A patch of aromatic rings bordered by positive charges poses a chemical problem: a binder has to cover greasy surface without stranding the polar groups around it. This site, on the antitoxin of an Escherichia coli toxin-antitoxin stability system, was such a patch, with tryptophan, phenylalanine and proline exposed on loops and arginine and lysine on nearby helices. Every structure and outcome here came from computer prediction rather than experiment.

Target sequence: ARDWYRQHHADSNWYENAYGDFREVCGIFGIDLRQRVFRLSNGRFMEEPSIWFSGFCSQGDGACFEGRWHWQPATVRRIRKYAPQEHELHRIADALQAVQKRNFWQLQAEISHRGRYCHPYSMDITVTRNSPTGQAMTADAEAAVSEALRDLAFWLYRQLENEYD

Starting binder, 72 residues: NKEAKEYMKKAKELEKEMLEEIDRFEDEWFENSGITPEERERAVKEMRRKVAAYAKEIDALYEKALAALEAQ

The predicted pose of the binder on its target:
């Protein structure tokens, strides 16, 4: 069923505005979305971002994405300018800035998705601290980063749901 | 330990300097018209590189503070 949705998003443009907004938000937040490479029948290559969703009828429905998160300057200012009414995005940006500050801006995360389930809790999030002297991340870092990134996937789902309606 | 405290003080001063530079960067690159998207993106990457350099130096100062405490 969820594999059908990947097919569906390739055939439909209804979600392109939500995907476009999400790509802009990722750029502001410092998330490099994983690009999936396809070889077309004419031999050329096409790239699509690794964004997945299923909806909009059950508690198991949701959205997820794959990529890499890193510190990005001006996230808090940029997101408020880009989306002044999106208070959830502002909260997420503030949370990520705070945890980066406590970890000397050395945090990064790998975000992966495996299986057929498309939900923020189906994402595997691995947080690391790139410290040249081997310092460990603060005790709160893994949870704070993971929660913020899953909340971003919940935000994406709401945008897709709104576009679908 | 006085030596460790001096290293920590230097690290805090460097962190303050870095935060002030980030603030100036945000004002310069996100309030000004006439900057192309490409120019802004290059500036963002350069600021990330500068912050990584600050973080490395701050880490090194913290390591020196710890070494000073262990020598006590």
């Amino acid at each position: 069923a969820r594999d059908w949705y990947r097919q569906h998003h390739a055939d439909s443009n209804w979600y392109e505005n939500a995907y476009g907004d999400f790509r802009e938000v990722c750029g502001i937040f410092g998330i490099d979305l994983r690009q999936r490479v396809f070889r077309l029948s004419n031999g050329r290559f096409m790239e699509e971002p690794s964004i997945w969703f299923s909806g909009f009828c059950s508690q198991g429905d949701g959205a997820c994405f794959e990529g890499r998160w890193h510190w990005q300057p001006a996230t808090v200012r940029r997101i408020r300018k880009y989306a002044p009414q999106e208070h959830e995005l502002h909260r997420i940006a503030d949370a990520l800035q705070a945890v980066q500050k406590r970890n000397f801006w050395q945090l990064q995360a790998e975000i992966s998705h495996r299986g057929r389930y498309c939900h923020p809790y189906s994402m595997d999030i691995t947080v690391t601290r790139n410290s040249p002297t081997g310092q460990a991340m603060t005790a709160d870092a893994e949870a704070a980063v993971s929660e913020a990134l899953r909340d971003l996937a919940f935000w994406l789902y709401r945008q897709l749901e709104n576009e679908y309606d | 330990n006085k030596e460790a405290k001096e290293y920590m003080k230097k690290a805090k001063e460097l962190e303050k300097e870095m935060l002030e530079e980030i603030d100036r960067f945000e004002d310069e690159w996100f309030e000004n018209s006439g900057i192309t998207p490409e120019e802004r993106e290059r500036a963002v990457k350069e600021m990330r590189r500068k912050v990584a350099a600050y973080a490395k130096e701050i880490d090194a100062l913290y390591e020196k503070a710890l070494a000073a405490l262990e020598a006590q």

The binder presented two helices to the site. The first lay against the target's Trp71, Pro73, Ala74, Arg77 and Trp105, while the second ran from Pro73 past Phe104 to Gln135. A script chose the mutations, always in the binder, and each candidate was built on and compared with the running best.

## Candidate 1: positions 26 and 48

Introducing Glu26 to Gly and Arg48 to Phe sharply decreased predicted affinity. Glu26 had hydrogen-bonded to the backbone of the target's Ala74 and formed a salt bridge with Arg77, while Arg48 had rested against the target's His70, Trp71 and Pro73. The model could no longer place the binder reliably. Glycine cannot make those side-chain bonds and tends to loosen helices, but either mutation could have been responsible. Both were discarded.

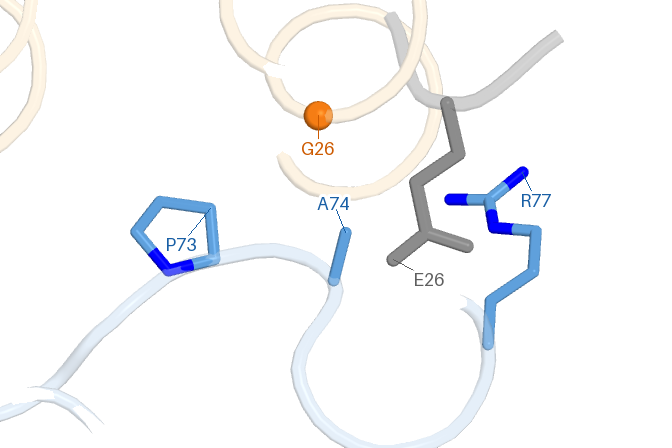
Glu26 to Gly near the target's Pro73, Ala74 and Arg77, with the old side chain gray, the new residue orange and target residues blue. In every panel, a dashed line is a polar contact in that particular model; the text follows the consensus of the predictions, so the two can differ.

## Candidate 2: positions 59 and 62

What Asp59 to Thr and Tyr62 to Asn did, basically, was boost predicted binding. Asp59 had hydrogen-bonded to the target's Gln106, Ser131 and Gln135, and Thr kept only the Gln135 bond. Tyr62 had grazed Gln135, whereas Asn made no lasting contact.

Elsewhere, the binder's Glu26 and Trp29 settled against the target's Pro73, and Met47 against Trp71, while Ile22 left Trp71 and Glu26 lost its salt bridge. The new seating may have outweighed the lost bonds. This became the running best.

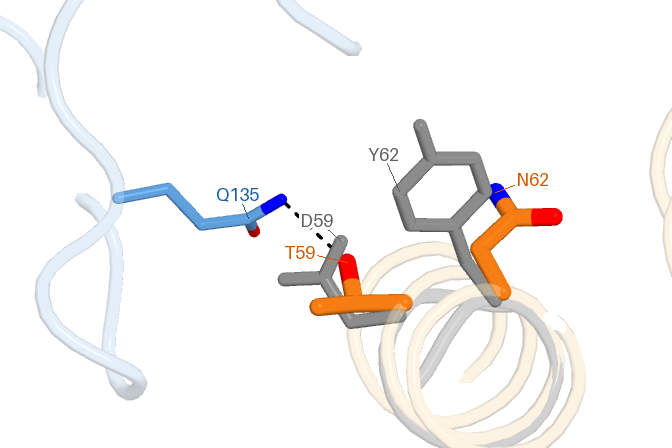
Asp59 to Thr and Tyr62 to Asn near the target's Gln135, with the old binder laid onto the new pose.

## Candidate 3: position 33

With Ser33 to Tyr, the running best was outperformed as a predicted binder. Neither side chain at this loop position touched the target consistently, so the contacts did not explain the gain. Tyr33 was carried forward.

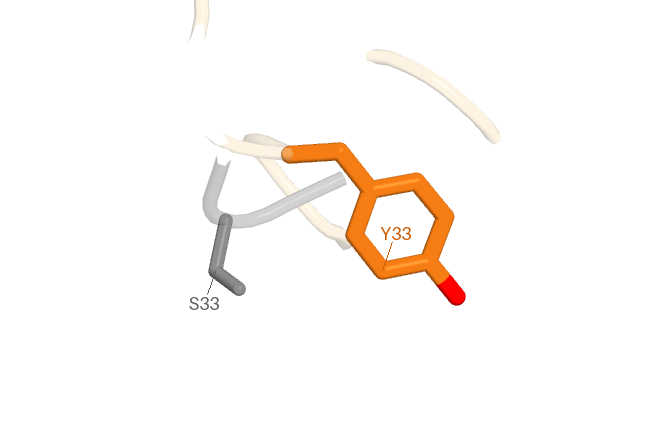
Ser33 to Tyr, with no target residue close enough to draw.

## Candidate 4: positions 18 and 26

Introducing Met18 to Leu and Glu26 to Asp decreased computed affinity. Leu lay against the target's Phe104 and Trp105, as Met had. The shorter Asp kept the bond to the target's Ala74 backbone but lost Pro73 and a backbone bond to Arg77. The binder's Ile22 regained Trp71, but Val44 left it, and Trp29 lost a hydrogen bond to Pro73's backbone. A looser hold on this loop may have been the cost, and neither mutation was kept.

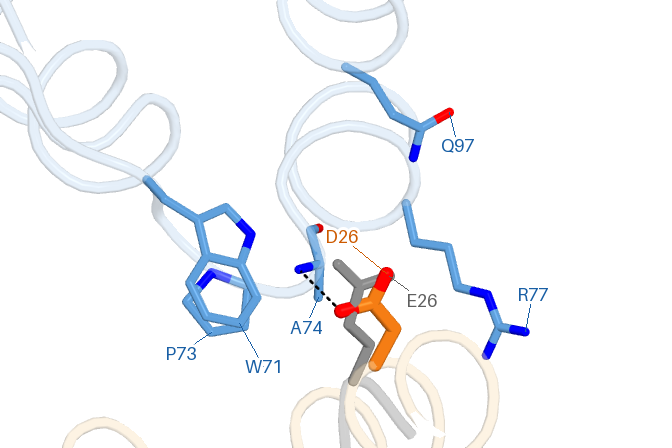
Glu26 to Asp beside the target's Pro73, Ala74 and Arg77.

## Candidate 5: position 31

What Glu31 to Lys did was leave modelled binding about as it was. Glu31 had paired with the target's Arg77 in the starting design, but by now it had no stable partner, and Lys found none either. That probably made the charge reversal harmless. Glu31 stayed.

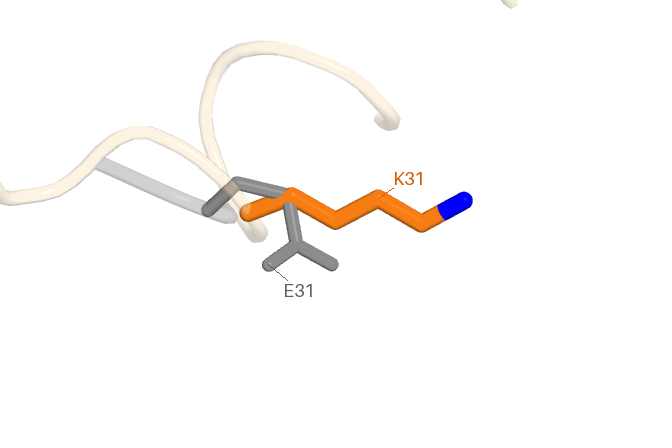
Glu31 to Lys, with no target residue within drawing range.

## Candidate 6: positions 18, 19, 51 and 59

When Met18 to Leu, Leu19 to Tyr, Val51 to Ile and Thr59 to Leu went ahead, the running best was outperformed in predicted binding. Leu18 preserved contact with the target's Phe104 and Trp105, and Tyr19 with Lys101 and Trp105. In the second helix, Val51 had touched only the target's Phe104, whereas Ile, a carbon larger, reached Trp71 and Trp105 too. Leu59 leaned on Gln135 where Thr had hydrogen-bonded to it, and the binder's Trp29 lost its bond to the Pro73 backbone.

Fuller hydrophobic coverage of the aromatic rings was a plausible cause, though no single mutation could be credited. All four entered the new running best.

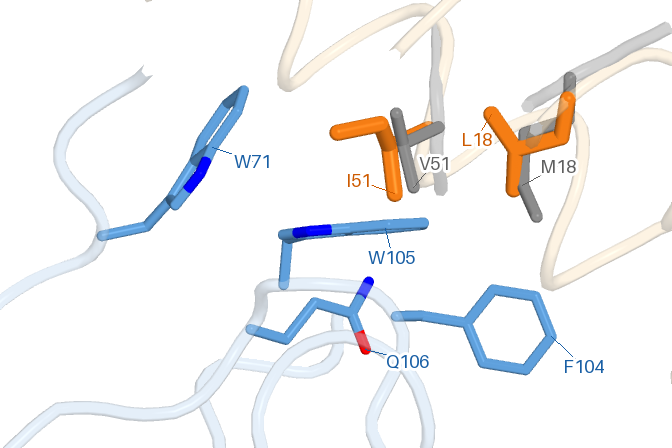
Val51 to Ile and Met18 to Leu among the target's Trp71, Phe104 and Trp105.

## Candidate 7: positions 18, 26, 29 and 48

Introducing Leu18 to Met, Glu26 to Asn, Trp29 to Phe and Arg48 to Tyr lowered predicted affinity. Met18 still met the target's Phe104 and Trp105, Phe29 its Pro73, and Tyr48 its Trp71. Asn26 held the Ala74 backbone bond but gave up Pro73. Such similar contacts left the cause unclear, and the set was dropped.

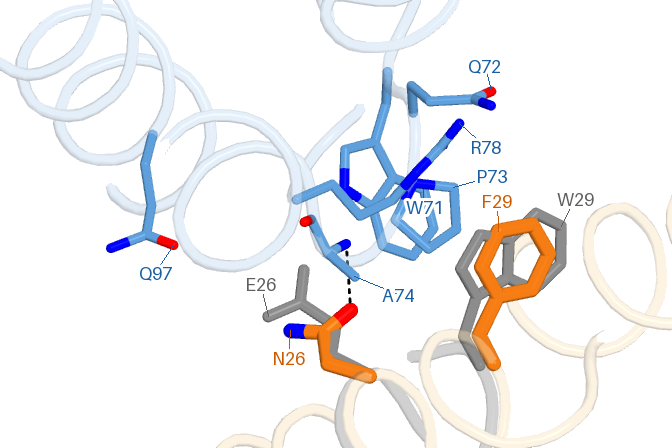
Glu26 to Asn and Trp29 to Phe near the target's Pro73 and Ala74.

## Candidate 8: position 26

What Glu26 to Asp did on its own was leave computed binding roughly unchanged. Asp again kept the bond to the target's Ala74 backbone and lost Pro73, while the binder's Ile51 slipped off Trp105. Here a shorter acid apparently sufficed, suggesting that the hydrogen bond mattered more than the extra reach. Glu26 remained.

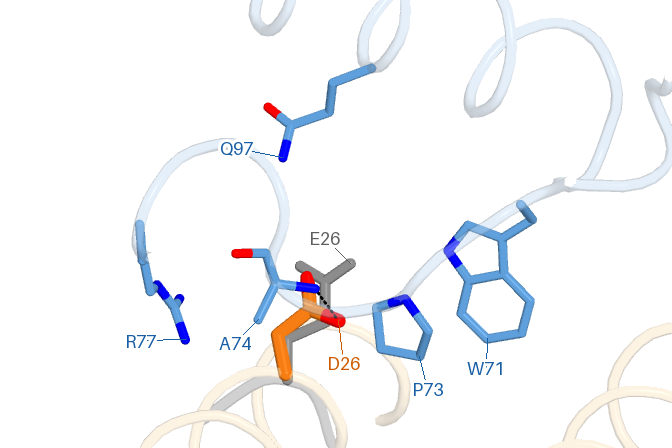
Glu26 to Asp near the target's Trp71, Pro73 and Ala74.

## Candidate 9: positions 34 and 44

With Gly34 to Lys and Val44 to Ile, the running best was about matched as a predicted binder. Loop position 34 stayed clear of the target. Ile44 added the target's Trp71 to the Pro73 contact Val had made, but the extra contact brought no evident benefit. Neither was adopted.

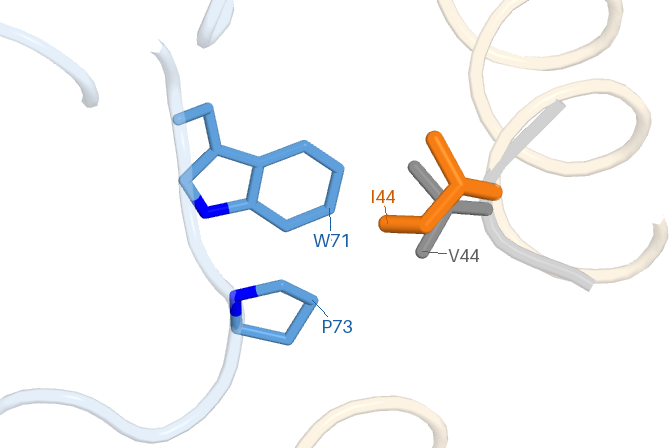
Val44 to Ile beside the target's Trp71 and Pro73.

## Candidate 10: positions 30 and 58

Introducing Phe30 to Glu and Ile58 to Lys decreased modelled affinity. Phe30 had lain against the target's Arg77, Arg78 and Lys81, whose long side chains offer a ring both greasy surface and positive charge. Glu, despite its complementary charge, touched only Arg77 and formed no salt bridge. Lys58 abandoned Ile's contact with the target's Phe104, and the binder's Leu59 left Gln135. Lost nonpolar contact at either position could explain the decline, and both mutations were dropped.

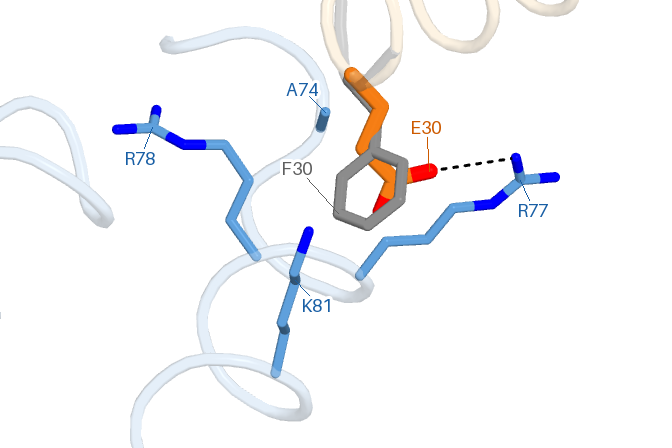
Phe30 to Glu near the target's Arg77, Arg78 and Lys81.

## Candidate 11: positions 15, 22, 26 and 29

What Glu15 to Met, Ile22 to Val, Glu26 to Asp and Trp29 to Val did was leave predicted binding much as before. Met15 reached the target's Phe104, where Glu had no lasting contact, and Val29 touched Ala74 as well as Trp's old partner, Pro73. Val22 kept Trp105 but lost Trp71, and Asp26 kept Ala74 but lost Pro73. Gains and losses may have cancelled, and the running best stood.

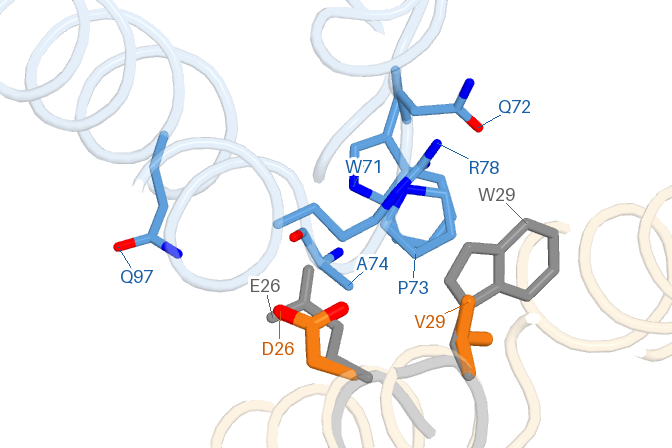
Glu26 to Asp and Trp29 to Val around the target's Pro73 and Ala74.

## Candidate 12: positions 15, 22, 55 and 56

When Glu15 to Phe, Ile22 to Ala, Ala55 to His and Lys56 to Phe went ahead, the running best remained by far the better predicted binder. Phe15 gained the target's Phe104, His55 touched Gln135 as well as Phe104, and Phe56 kept Thr133, now joined by the binder's Leu59. But Ala22 lost the target's Trp71, as did Met47, while Glu26 left Pro73 and Ala52 left Pro132. The added bulk may have pushed the helices out of place. Nothing was kept.

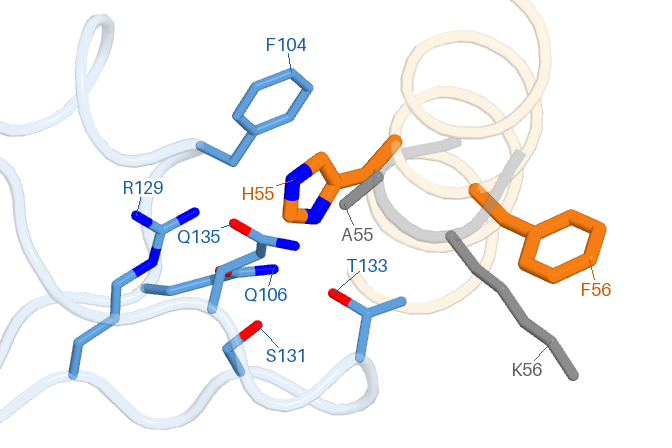
Ala55 to His and Lys56 to Phe near the target's Phe104, Thr133 and Gln135.

## Candidate 13: positions 39 and 66

Introducing Glu39 to Lys and Leu66 to Asp left computed affinity essentially unchanged. These positions, toward opposite ends of the second helix, engaged the target neither before nor after, which likely explained the tolerance. Neither mutation was retained.

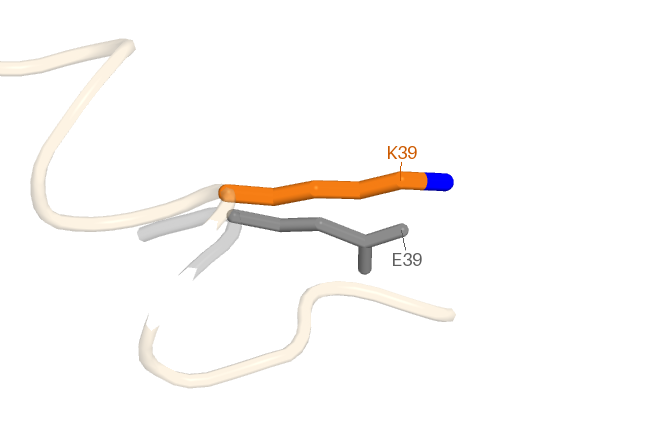
Glu39 to Lys, with no target residue near enough to show.

## Candidate 14: position 26

What Glu26 to Arg did, basically, was greatly reduce predicted binding. Glu had touched the target's Pro73 and Ala74 and bonded to the Ala74 backbone, but with Arg no trustworthy binding arrangement emerged. Arginine's side chain cannot accept a hydrogen bond as Glu, Asp and Asn can, and it would bring bulk and positive charge near the target's Arg77. Any of these could have upset the fit, and Glu26 stayed.

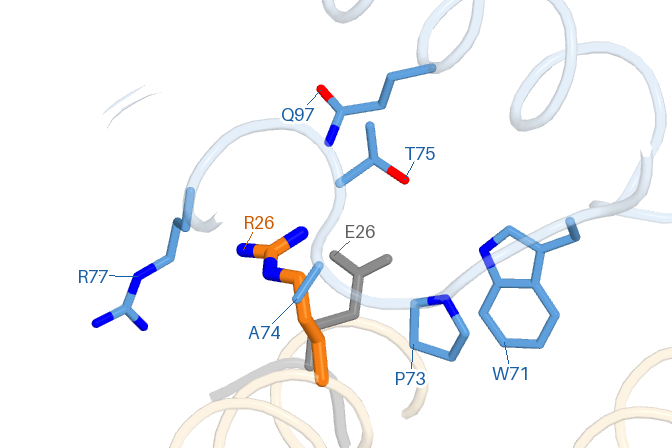
Glu26 to Arg laid onto the earlier design's pose, near the target's Pro73, Ala74 and Arg77.

## Candidate 15: positions 19 and 26

With Tyr19 to Arg and Glu26 to Asp, the running best was still the better binder in the prediction. Tyr19 had spanned the target's Lys101 and Trp105, whereas Arg lost Trp105 and put its positive charge beside Lys101. Asp26 repeated the contact changes of candidate 8, where it had been tolerated alone, so Arg19 was the likelier cause. Both were set aside.

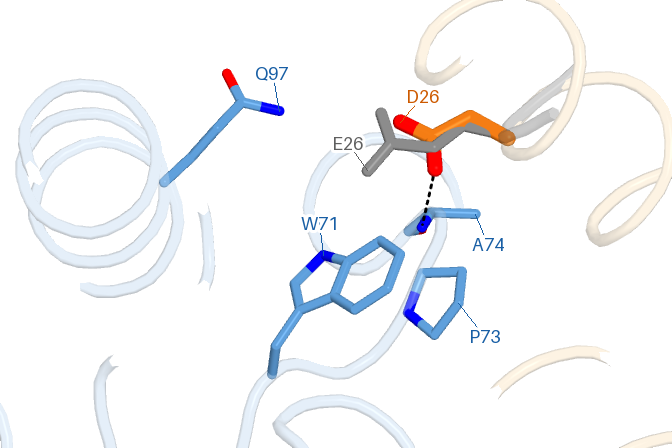
Glu26 to Asp next to the target's Trp71, Pro73 and Ala74.

## Candidate 16: positions 15, 18, 48 and 52

Introducing Glu15 to Asn, Leu18 to Gln, Arg48 to His and Ala52 to Ser steeply decreased predicted affinity. Asn15 only brushed the target's Phe104, and Ser52 stayed on Pro132. Gln18 kept Phe104 but lost Trp105, perhaps because a polar amide suited those rings poorly. His48 retained the target's Trp71 and added a hydrogen bond to Trp105's backbone, which did not rescue the set. All four were discarded.

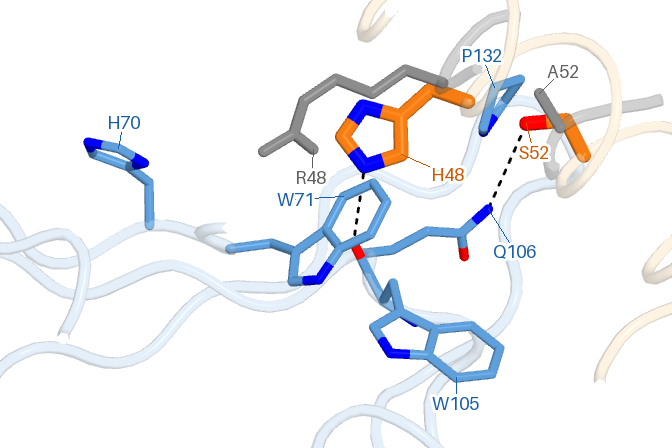
Arg48 to His and Ala52 to Ser near the target's Trp71, Trp105 and Pro132.

## Candidate 17: positions 5 and 9

What Lys5 to Glu and Lys9 to Ala did was leave modelled binding about level. Both sat early in the first helix, and neither old nor new side chains engaged the target, so their charge seemed to matter little. The lysines stayed.

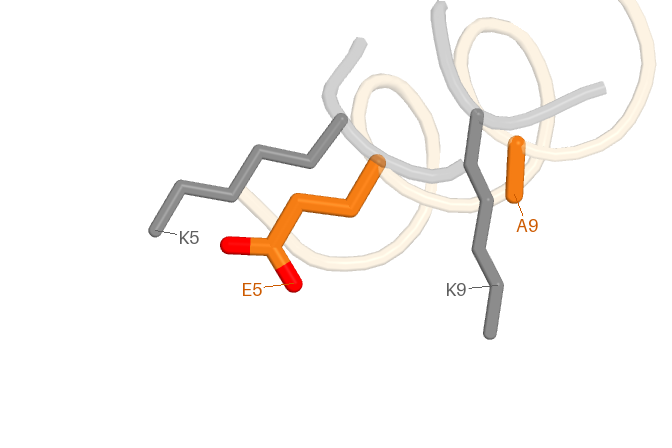
Lys5 to Glu and Lys9 to Ala, with no target residue close enough to draw.

## Candidate 18: position 5

With Lys5 to Glu alone, the running best was again roughly matched in predicted binding. Neither residue touched the target, consistent with the previous candidate, and the mutation was not kept.

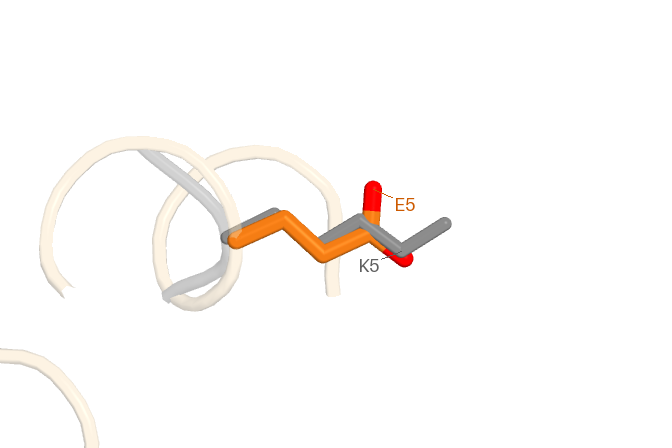
Lys5 to Glu, with no target residue within drawing range.

## Candidate 19: positions 25 and 48

Introducing Phe25 to Trp and Arg48 to His greatly decreased computed affinity. Trp25 kept Phe's contacts with the target's Trp71 and Pro73, and His48 again touched Trp71 and bonded to Trp105's backbone. The binder's Phe30 lost the target's Lys81, however, and Leu59 lost Gln135. His48 had now featured in two large declines, making it a suspect, though the bulkier Trp25 could also have shifted the fit. Neither was kept.

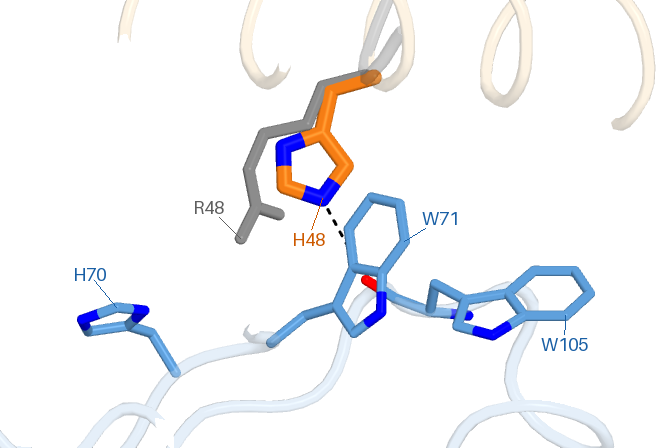
Arg48 to His among the target's His70, Trp71 and Trp105.

## What the predictions favored

The overall best was candidate 6, with a confidently modelled interface and far better predicted binding than the start. It carried Met18 to Leu, Leu19 to Tyr, Ser33 to Tyr, Val51 to Ile, Asp59 to Leu (by way of Thr) and Tyr62 to Asn.

Final sequence: NKEAKEYMKKAKELEKELYEEIDRFEDEWFENYGITPEERERAVKEMRRKIAAYAKEILALNEKALAALEAQ

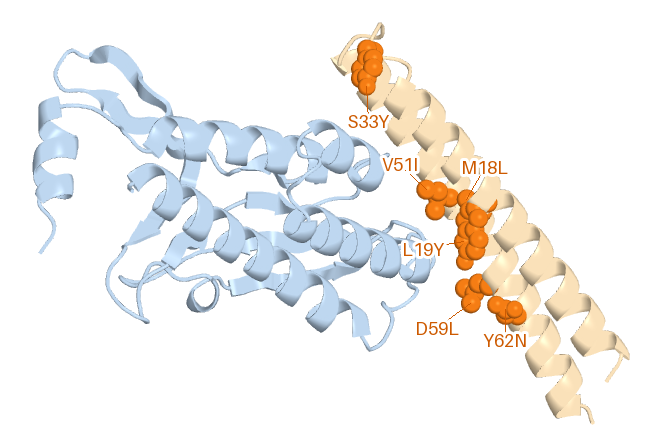
The final complex, with the target pale blue, the binder pale orange and side chains that differ from the start as orange spheres.

The predictions favored a largely hydrophobic face over the target's Trp71, Phe104 and Trp105, supplied by the binder's Leu18, Ile22, Met47, Ile51 and Ile58, with Tyr19 bridging to Lys101. The binder's Phe25, Trp29 and Val44 covered the target's Pro73, while small Ala52 and Ala55 sat against Pro132 and Phe104. Leu59 rested on the target's Gln135 without needing the original hydrogen bonds.

At the target's basic edge, the favored binder had an acid at position 26, Glu or in the final setting Asp, bonded to the Ala74 backbone. Its Asp27 paired with the target's Arg77, and Phe30 lay along the basic side chains. Arg48, against the target's Trp71, seemed worth keeping, since every candidate replacing it fared worse, though always alongside other mutations.

The clearest thing to avoid was Arg at binder position 26, followed by positive charge at 19. More tentatively, because they came in groups, the predictions disfavored Gly at 26, polar or charged replacements at 18, 30 and 58, and added bulk at 25, 55 and 56. Charge changes away from the interface made little predicted difference.